Engineer: How does a nanobody grip exposed β-strands, where backbone groups need hydrogen-bond partners and hydrophobic side chains lie among glutamates? That is the problem at this site on a secretion system C-terminal sorting domain-containing protein from Marivirga lumbricoides.

The target is: MNKKCFFIPLVFFFILLSCKEEEVTQDIEAILSEIKVYPNPATEVIYFKLENRLEEAISFEIIDVSGKTELSGQVSFKNSEEQSIEIGHLKGGLYLIYFKLDNAETVKQIIKDDL

The starting nanobody is: DVQLVESGGGLVQAGGSLRVSCAASGRSISDYAMGWFRQAPGKEREFVAAISKSDGVTYYADSVKGRFTISRDSAKNTVYLQMNSLKPEDTAVYYCAAASDTRGFRPYSESGYDYWGQGTQVTVSS

In silico complex, binder last:
């Protein structure tokens, strides 16, 4: 009888590949999720706050409901827990704010008020 | 008052890199938010990049994000725009601008800036 372990190694290899999830680095996604954005609703200024110290600058995009990017840039919390973003020129409405660092991403929502 | 002088413009091939500089005199650039604008032939001047007074926030036009980096060197009283992966559509006169400390700084608007340089030409050939 053929004692071919080819089928068993393939299945075993697939199972091992599917289970190879290692987190040996800082959990950047968890850190990004801690970013606070306020006030909500906002008129002239929003603040990004992150209490956890992070040396790298974080990419951000502010996107309207149509998918148009209205503001994009980077924010650094290296020397301050809080940074301000001027938004007074944006139309009133709902906006999504994407924060990205490395391969991690999080999204926050704000309402821009024209008052 | 602050006076702003741009330099470092020139001719570069598409895909190449160039750094333009904005040297300030009269006042320290640490007192200002700083911006870069550009004007291509036959077009309105448009926002490129800005850096907050604290250096904690940088802003980019969608057309340049991921390719351009604004930075400040307070010791040299100079603001830089590092331009990578240049495209022919980046061809323009690049202007440096400074915003006085005001509440409601508006990085994308020309009216938010009180002081302007005379510009430096960047030409990207295919």
């Amino acid at each position: 009888m053929n004692k071919k372990c080819f089928f068993i190694p393939l299945v075993f290899f697939f199972i091992l590949l599917s289970c190879k999830e290692e987190e040996v680095t800082q959990d950047i996604e968890a850190i990004l999720s801690e970013i606070k954005v306020y006030p909500n609703p906002a008129t002239e200024v929003i603040y990004f706050k992150l209490e956890n110290r992070l040396e790298e600058a974080i990419s951000f995009e502010i996107i309207d409901v149509s998918g148009k990017t209205e503001l994009s840039g980077q924010v650094s919390f290296k020397n301050s827990e809080e940074q301000s973003i001027e938004i007074g020129h944006l139309k009133g409405g709902l906006y999504l704010i994407y924060f990205k660092l490395d391969n991690a991403e999080t999204v926050k929502q704000i309402i821009k008020d024209d008052l | 008052d602050v006076q702003l002088v741009e330099s470092g413009g020139g001719l570069v091939q598409a895909g190449g890199s160039l750094r333009v500089s904005c040297a300030a005199s009269g006042r320290s650039i640490s007192d200002y938010a700083m911006g870069w604008f550009r004007q291509a032939p036959g077009k309105e001047r448009e926002f490129v990049a800005a850096i907050s007074k604290s250096d904690g926030v940088t802003y980019y036009a969608d057309s340049v994000k991921g390719r351009f980096t604004i930075s400040r060197d307070s010791a040299k009283n100079t603001v830089y725009l590092q331009m990578n992966s240049l495209k022919p559509e980046d061809t323009a006169v690049y202007y440096c601008a400074a915003a006085s400390d005001t509440r409601g700084f508006r990085p994308y608007s020309e009216s938010g800036y009180d002081y302007w340089g005379q510009g430096t030409q960047v030409t990207v050939s295919s």

Analyst: Every structure and outcome here is a prediction, with no measured affinity behind it. Numbering is sequential along each chain, not an antibody scheme.

The binder's Gly56 and Thr58 in CDR2, and framework Tyr60, pair backbone to backbone with target Ser76, Gln74 and Ser72. Binder Val57 and Tyr59 cover target Phe60 and Ile85, while binder Lys65 forms a salt bridge with target Glu61.

Engineer: What do G56T and Y108F together do to the strength of the complex?

Analyst: They are predicted to weaken it greatly. Before the swaps, binder Gly56 pairs with target Ser76, and CDR3's Tyr108 rests on target Leu71 and hydrogen-bonds to the Ser72 backbone. The variant has no reliable docked structure, so neither swap can be singled out.

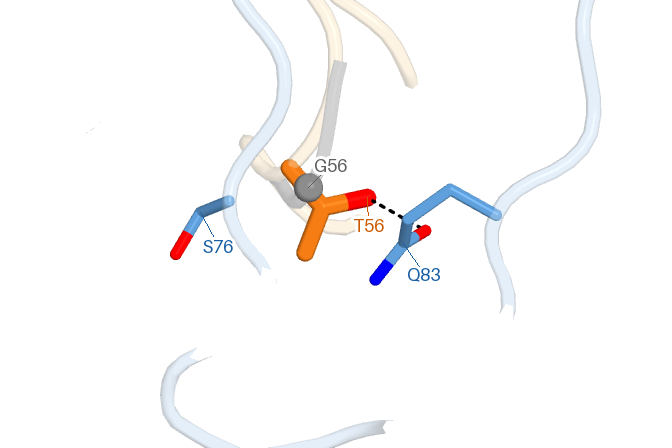
G56T beside target Ser76 and Gln83, with the old side chain gray, the new one orange and target residues blue. These views use one predicted model apiece and draw its polar contacts as dashes; the text goes by what most predictions agree on, which may be fewer bonds.

Engineer: Which direction does affinity move with T58I and G104Q?

Analyst: Predicted affinity stays about where it is. Binder Ile58 keeps the backbone pairing with target Gln74 but loses threonine's additional hydrogen bond, while Gln104 in CDR3 gains one to target Glu86. Other contacts shift too, and gains may offset losses. The starting design stays.

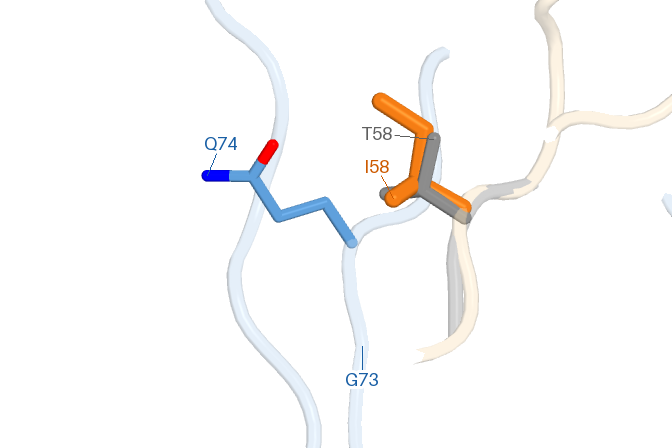
T58I beside target Gly73 and Gln74.

Engineer: Evaluate the effect of G56D on affinity.

Analyst: Computed affinity increases. Binder Asp56 keeps the backbone bond to target Ser76, packs against Ser76 and Gln83, and hydrogen-bonds to Gln83, which binder Ser54 releases. A short polar side chain seems to use surface that glycine leaves bare. This becomes the best design so far.

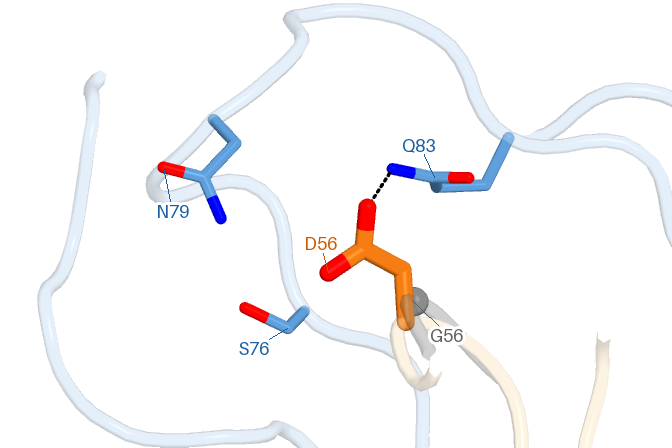
G56D among target Ser76, Asn79 and Gln83.

Engineer: Is this binder improved by V57G?

Analyst: It appears not; predicted binding worsens sharply. Binder Val57 sits against target Gln83 and Ile85, and with glycine there the complex cannot be placed with confidence. Removing the side chain probably sacrifices packing and loosens the paired backbone.

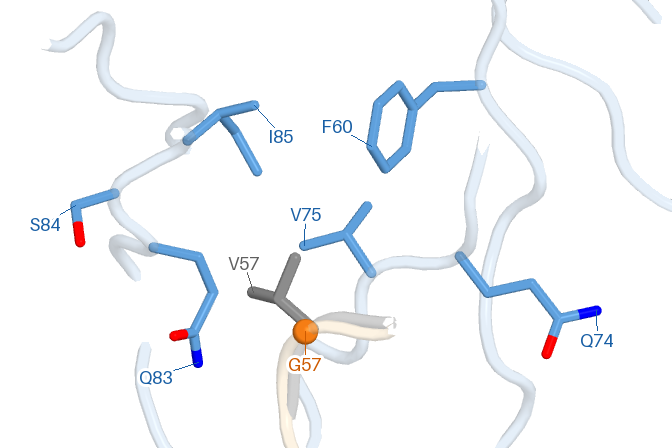
V57G laid onto the earlier design's pose, near target Phe60, Gln83 and Ile85.

Engineer: Is binding impaired by V57N?

Analyst: Yes, severely, in the prediction. Again no dependable pose emerges. Asparagine is near valine's size but polar, which suggests that the patch around target Ile85 needs a nonpolar partner.

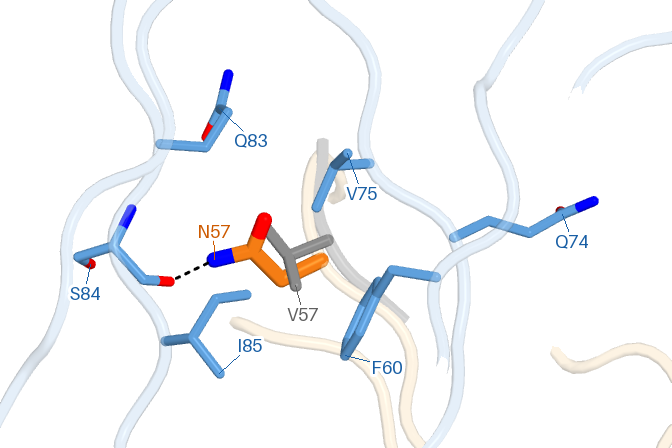
V57N near target Phe60, Gln83 and Ile85.

Engineer: Are D56G and Y108G together deleterious to binding?

Analyst: No, they are modelled as roughly neutral. The binder loses Asp56's side-chain contacts and Tyr108's packing, now on target Glu86 and His89, while its Val57 and Tyr59 settle onto target Phe60. That may compensate. The best design so far keeps Asp56 and Tyr108.

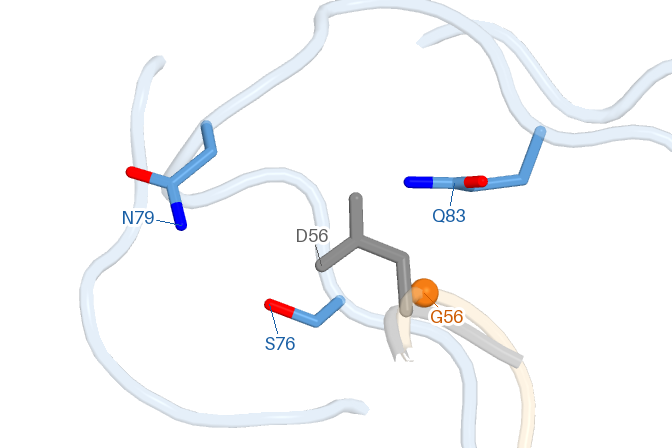
D56G among target Ser76, Asn79 and Gln83.

Engineer: What does R106N do to the strength of the complex?

Analyst: It is predicted to strengthen it. This CDR3 position trades a salt bridge with target Glu44 for packing against target His89. The backbone of binder Gly104 now bonds to target Glu86, and binder Val57 and Tyr59 meet target Phe60, although some other contacts lapse. The new seating may be worth more than the charge pair. Asn106 is carried forward.

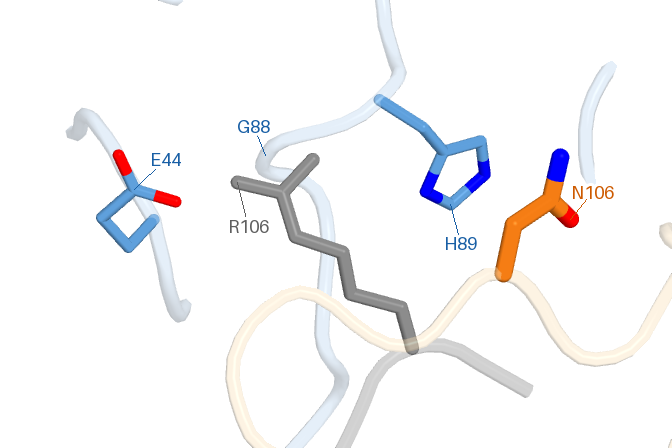
R106N near target Glu44, Gly88 and His89.

Engineer: Which way does affinity move with D56E?

Analyst: Downward, by computation. Binder Glu56 keeps the backbone pairing, but its side chain hydrogen-bonds to target Ser76 and Asn79 instead of Gln83. With charge unchanged, aspartate's shorter reach probably fits better.

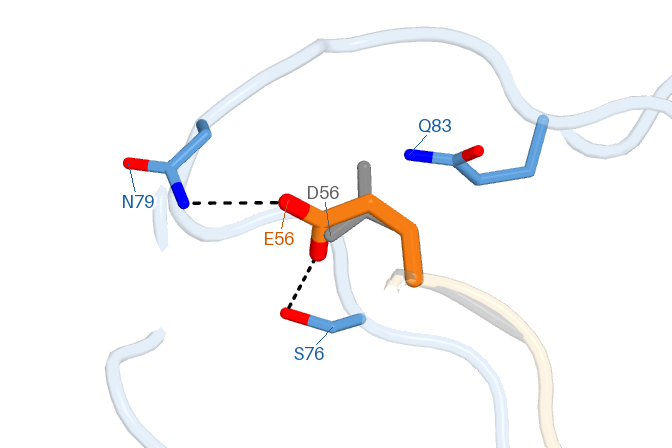
D56E among target Ser76, Asn79 and Gln83.

Engineer: Evaluate the effect of F105H.

Analyst: Predicted affinity decreases. Either ring at this CDR3 position only grazes target Glu86 and His89, so the contacts do not explain the drop.

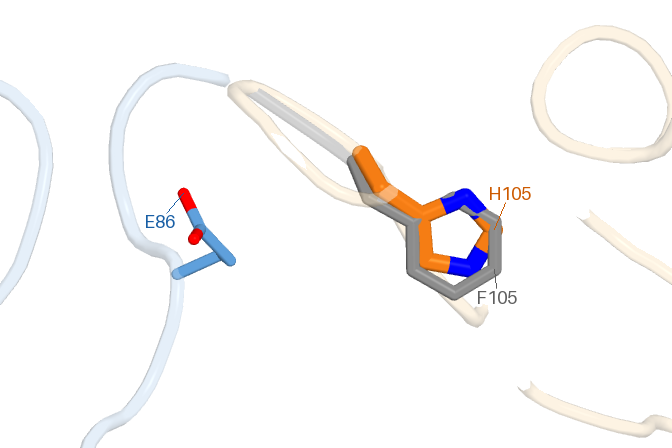
F105H near target Glu86.

Engineer: Is the binder improved by Y108F alone?

Analyst: It appears not; modelled binding worsens. Binder Phe108 still lies on target Leu71 and adds His89, but lacks the hydroxyl that bonds to the target's Ser72 backbone. Binder Gly104 also loses its bond to target Glu86. Those bonds may matter in this setting, though the earlier Gly108 variant shows that tyrosine is not always needed.

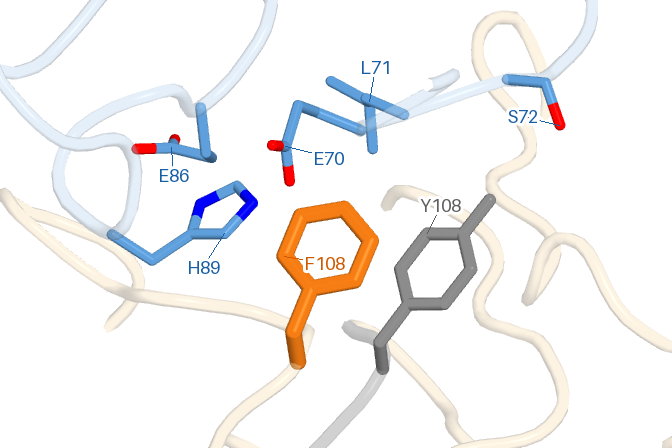
Y108F near target Leu71, Ser72 and His89.

Engineer: Is binding impaired by Y59E with Y108Q?

Analyst: Yes, a large loss is predicted. Binder Glu59 touches target Leu71 and Ile85 but loses tyrosine's contact with Phe60, and binder Val57 leaves both Phe60 and Ile85. Binder Gln108 exchanges the bond to target Ser72 for bonds to Glu86 and His89. A carboxylate on the hydrophobic patch is a plausible cause, but the swaps are not separated.

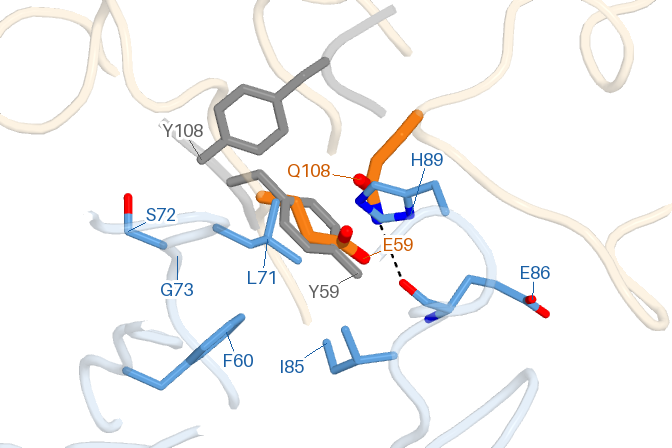
Y59E and Y108Q near target Phe60, Leu71, Ile85, Glu86 and His89.

Engineer: Is T58F deleterious to binding?

Analyst: Yes, it is expected to be. Binder Phe58 keeps the backbone pairing and leans on target Gln74, but loses threonine's additional hydrogen bond. The Ile58 variant loses that too without a net penalty, so the ring's bulk may contribute, or that variant's second swap may mask the cost.

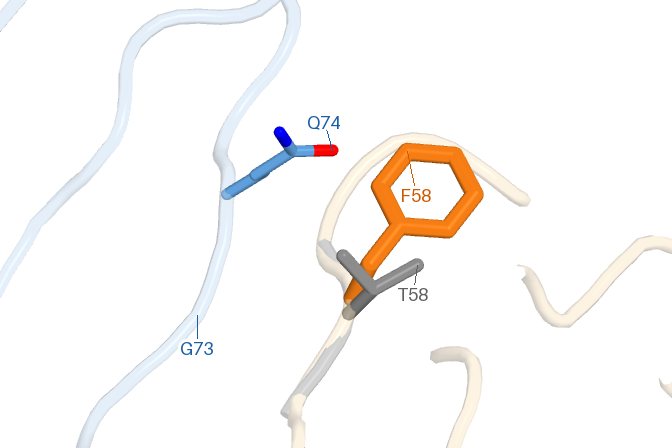
T58F beside target Gly73 and Gln74.

Engineer: What do F105D and Y108F together do to the complex?

Analyst: Nothing notable to its predicted strength. Binder Asp105 only brushes target Glu86, and binder Phe108 again loses the bond to target Ser72. Since Y108F alone is worse, Asp105 seems to compensate, perhaps indirectly, as binder Tyr59 gains a bond to the target's Glu86 backbone. Neither swap is kept.

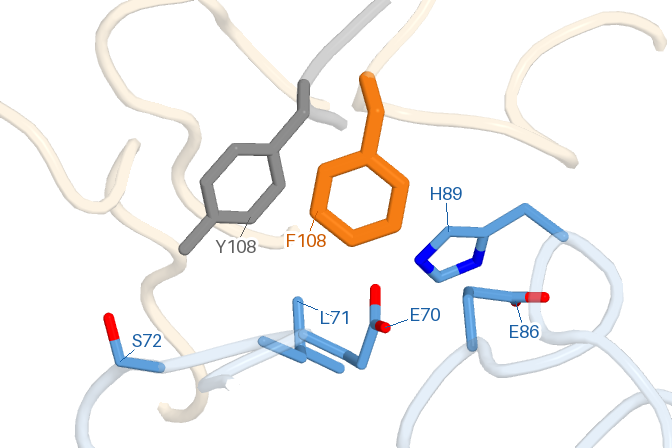
Y108F near target Leu71, Ser72, Glu86 and His89.

Engineer: Which direction does affinity move with I29L and S54N?

Analyst: Upward, in the prediction. In CDR2, Ser54 hardly reaches target Gln83, whereas the longer Asn54 hydrogen-bonds to it, and binder Asp56 regains packing on target Ser76. Position 29 in CDR1 makes no lasting target contact either way. Asn54 is the likelier contributor, but an indirect effect of Leu29 remains possible. Both enter the best design so far.

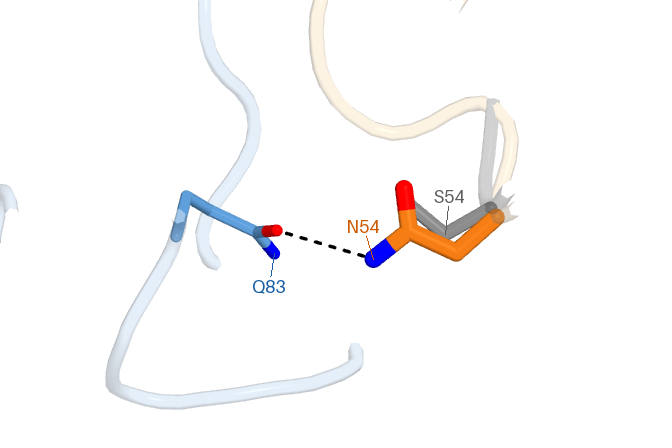
S54N beside target Gln83.

Engineer: Evaluate the effect of N54E.

Analyst: Computed affinity falls steeply. Binder Glu54 loses the bond to target Gln83 and finds no stable replacement. Binder Asp56 and Val57 also lose packing on target Ser76 and Gln83, respectively. Serine is tolerated with little contact, so glutamate's length or charge probably unsettles the loop.

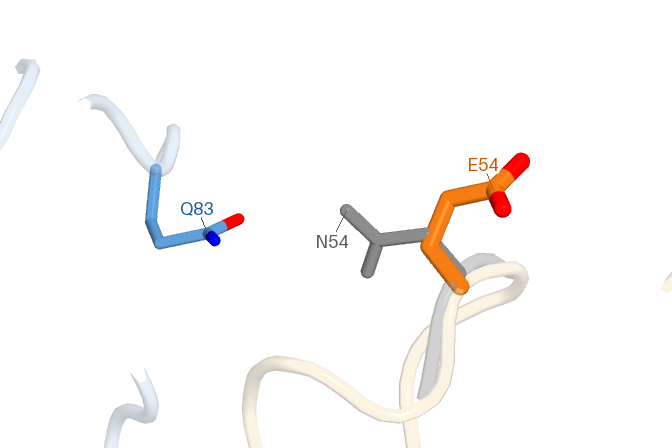
N54E beside target Gln83.

Engineer: Which design is best overall?

Analyst: The one carrying I29L, S54N, G56D and R106N. It is predicted to bind far better than the start, with a confidently modelled interface.

Its sequence is: DVQLVESGGGLVQAGGSLRVSCAASGRSLSDYAMGWFRQAPGKEREFVAAISKNDDVTYYADSVKGRFTISRDSAKNTVYLQMNSLKPEDTAVYYCAAASDTRGFNPYSESGYDYWGQGTQVTVSS

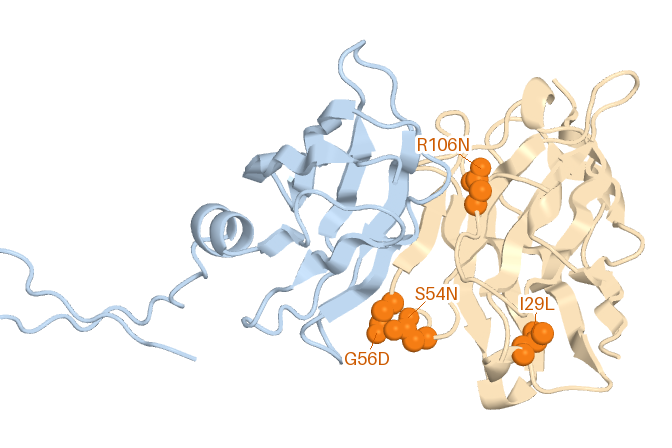
The final complex, with the target pale blue, the binder pale orange and side chains that differ from the start as orange spheres.

Engineer: What does this target want from a binder?

Analyst: The predictions favor backbone pairing from binder positions 56, 58 and 60 to target Ser76, Gln74 and Ser72. Between those positions, nonpolar Val57 and aromatic Tyr59 cover the target's Phe60, Leu71 and Ile85. Short polar side chains, the binder's Asn54 and Asp56, engage target Gln83. In CDR3, Asn106 against target His89 is preferred to arginine, and Tyr108 suits target Leu71 and Ser72, though its value depends on other swaps. Binder Lys65 retains its salt bridge to target Glu61, but is never varied.

On the binder, the predictions disfavor glycine or asparagine at 57, glutamate at 54 or 56, phenylalanine at 58, histidine at 105 and, less certainly, glutamate at 59.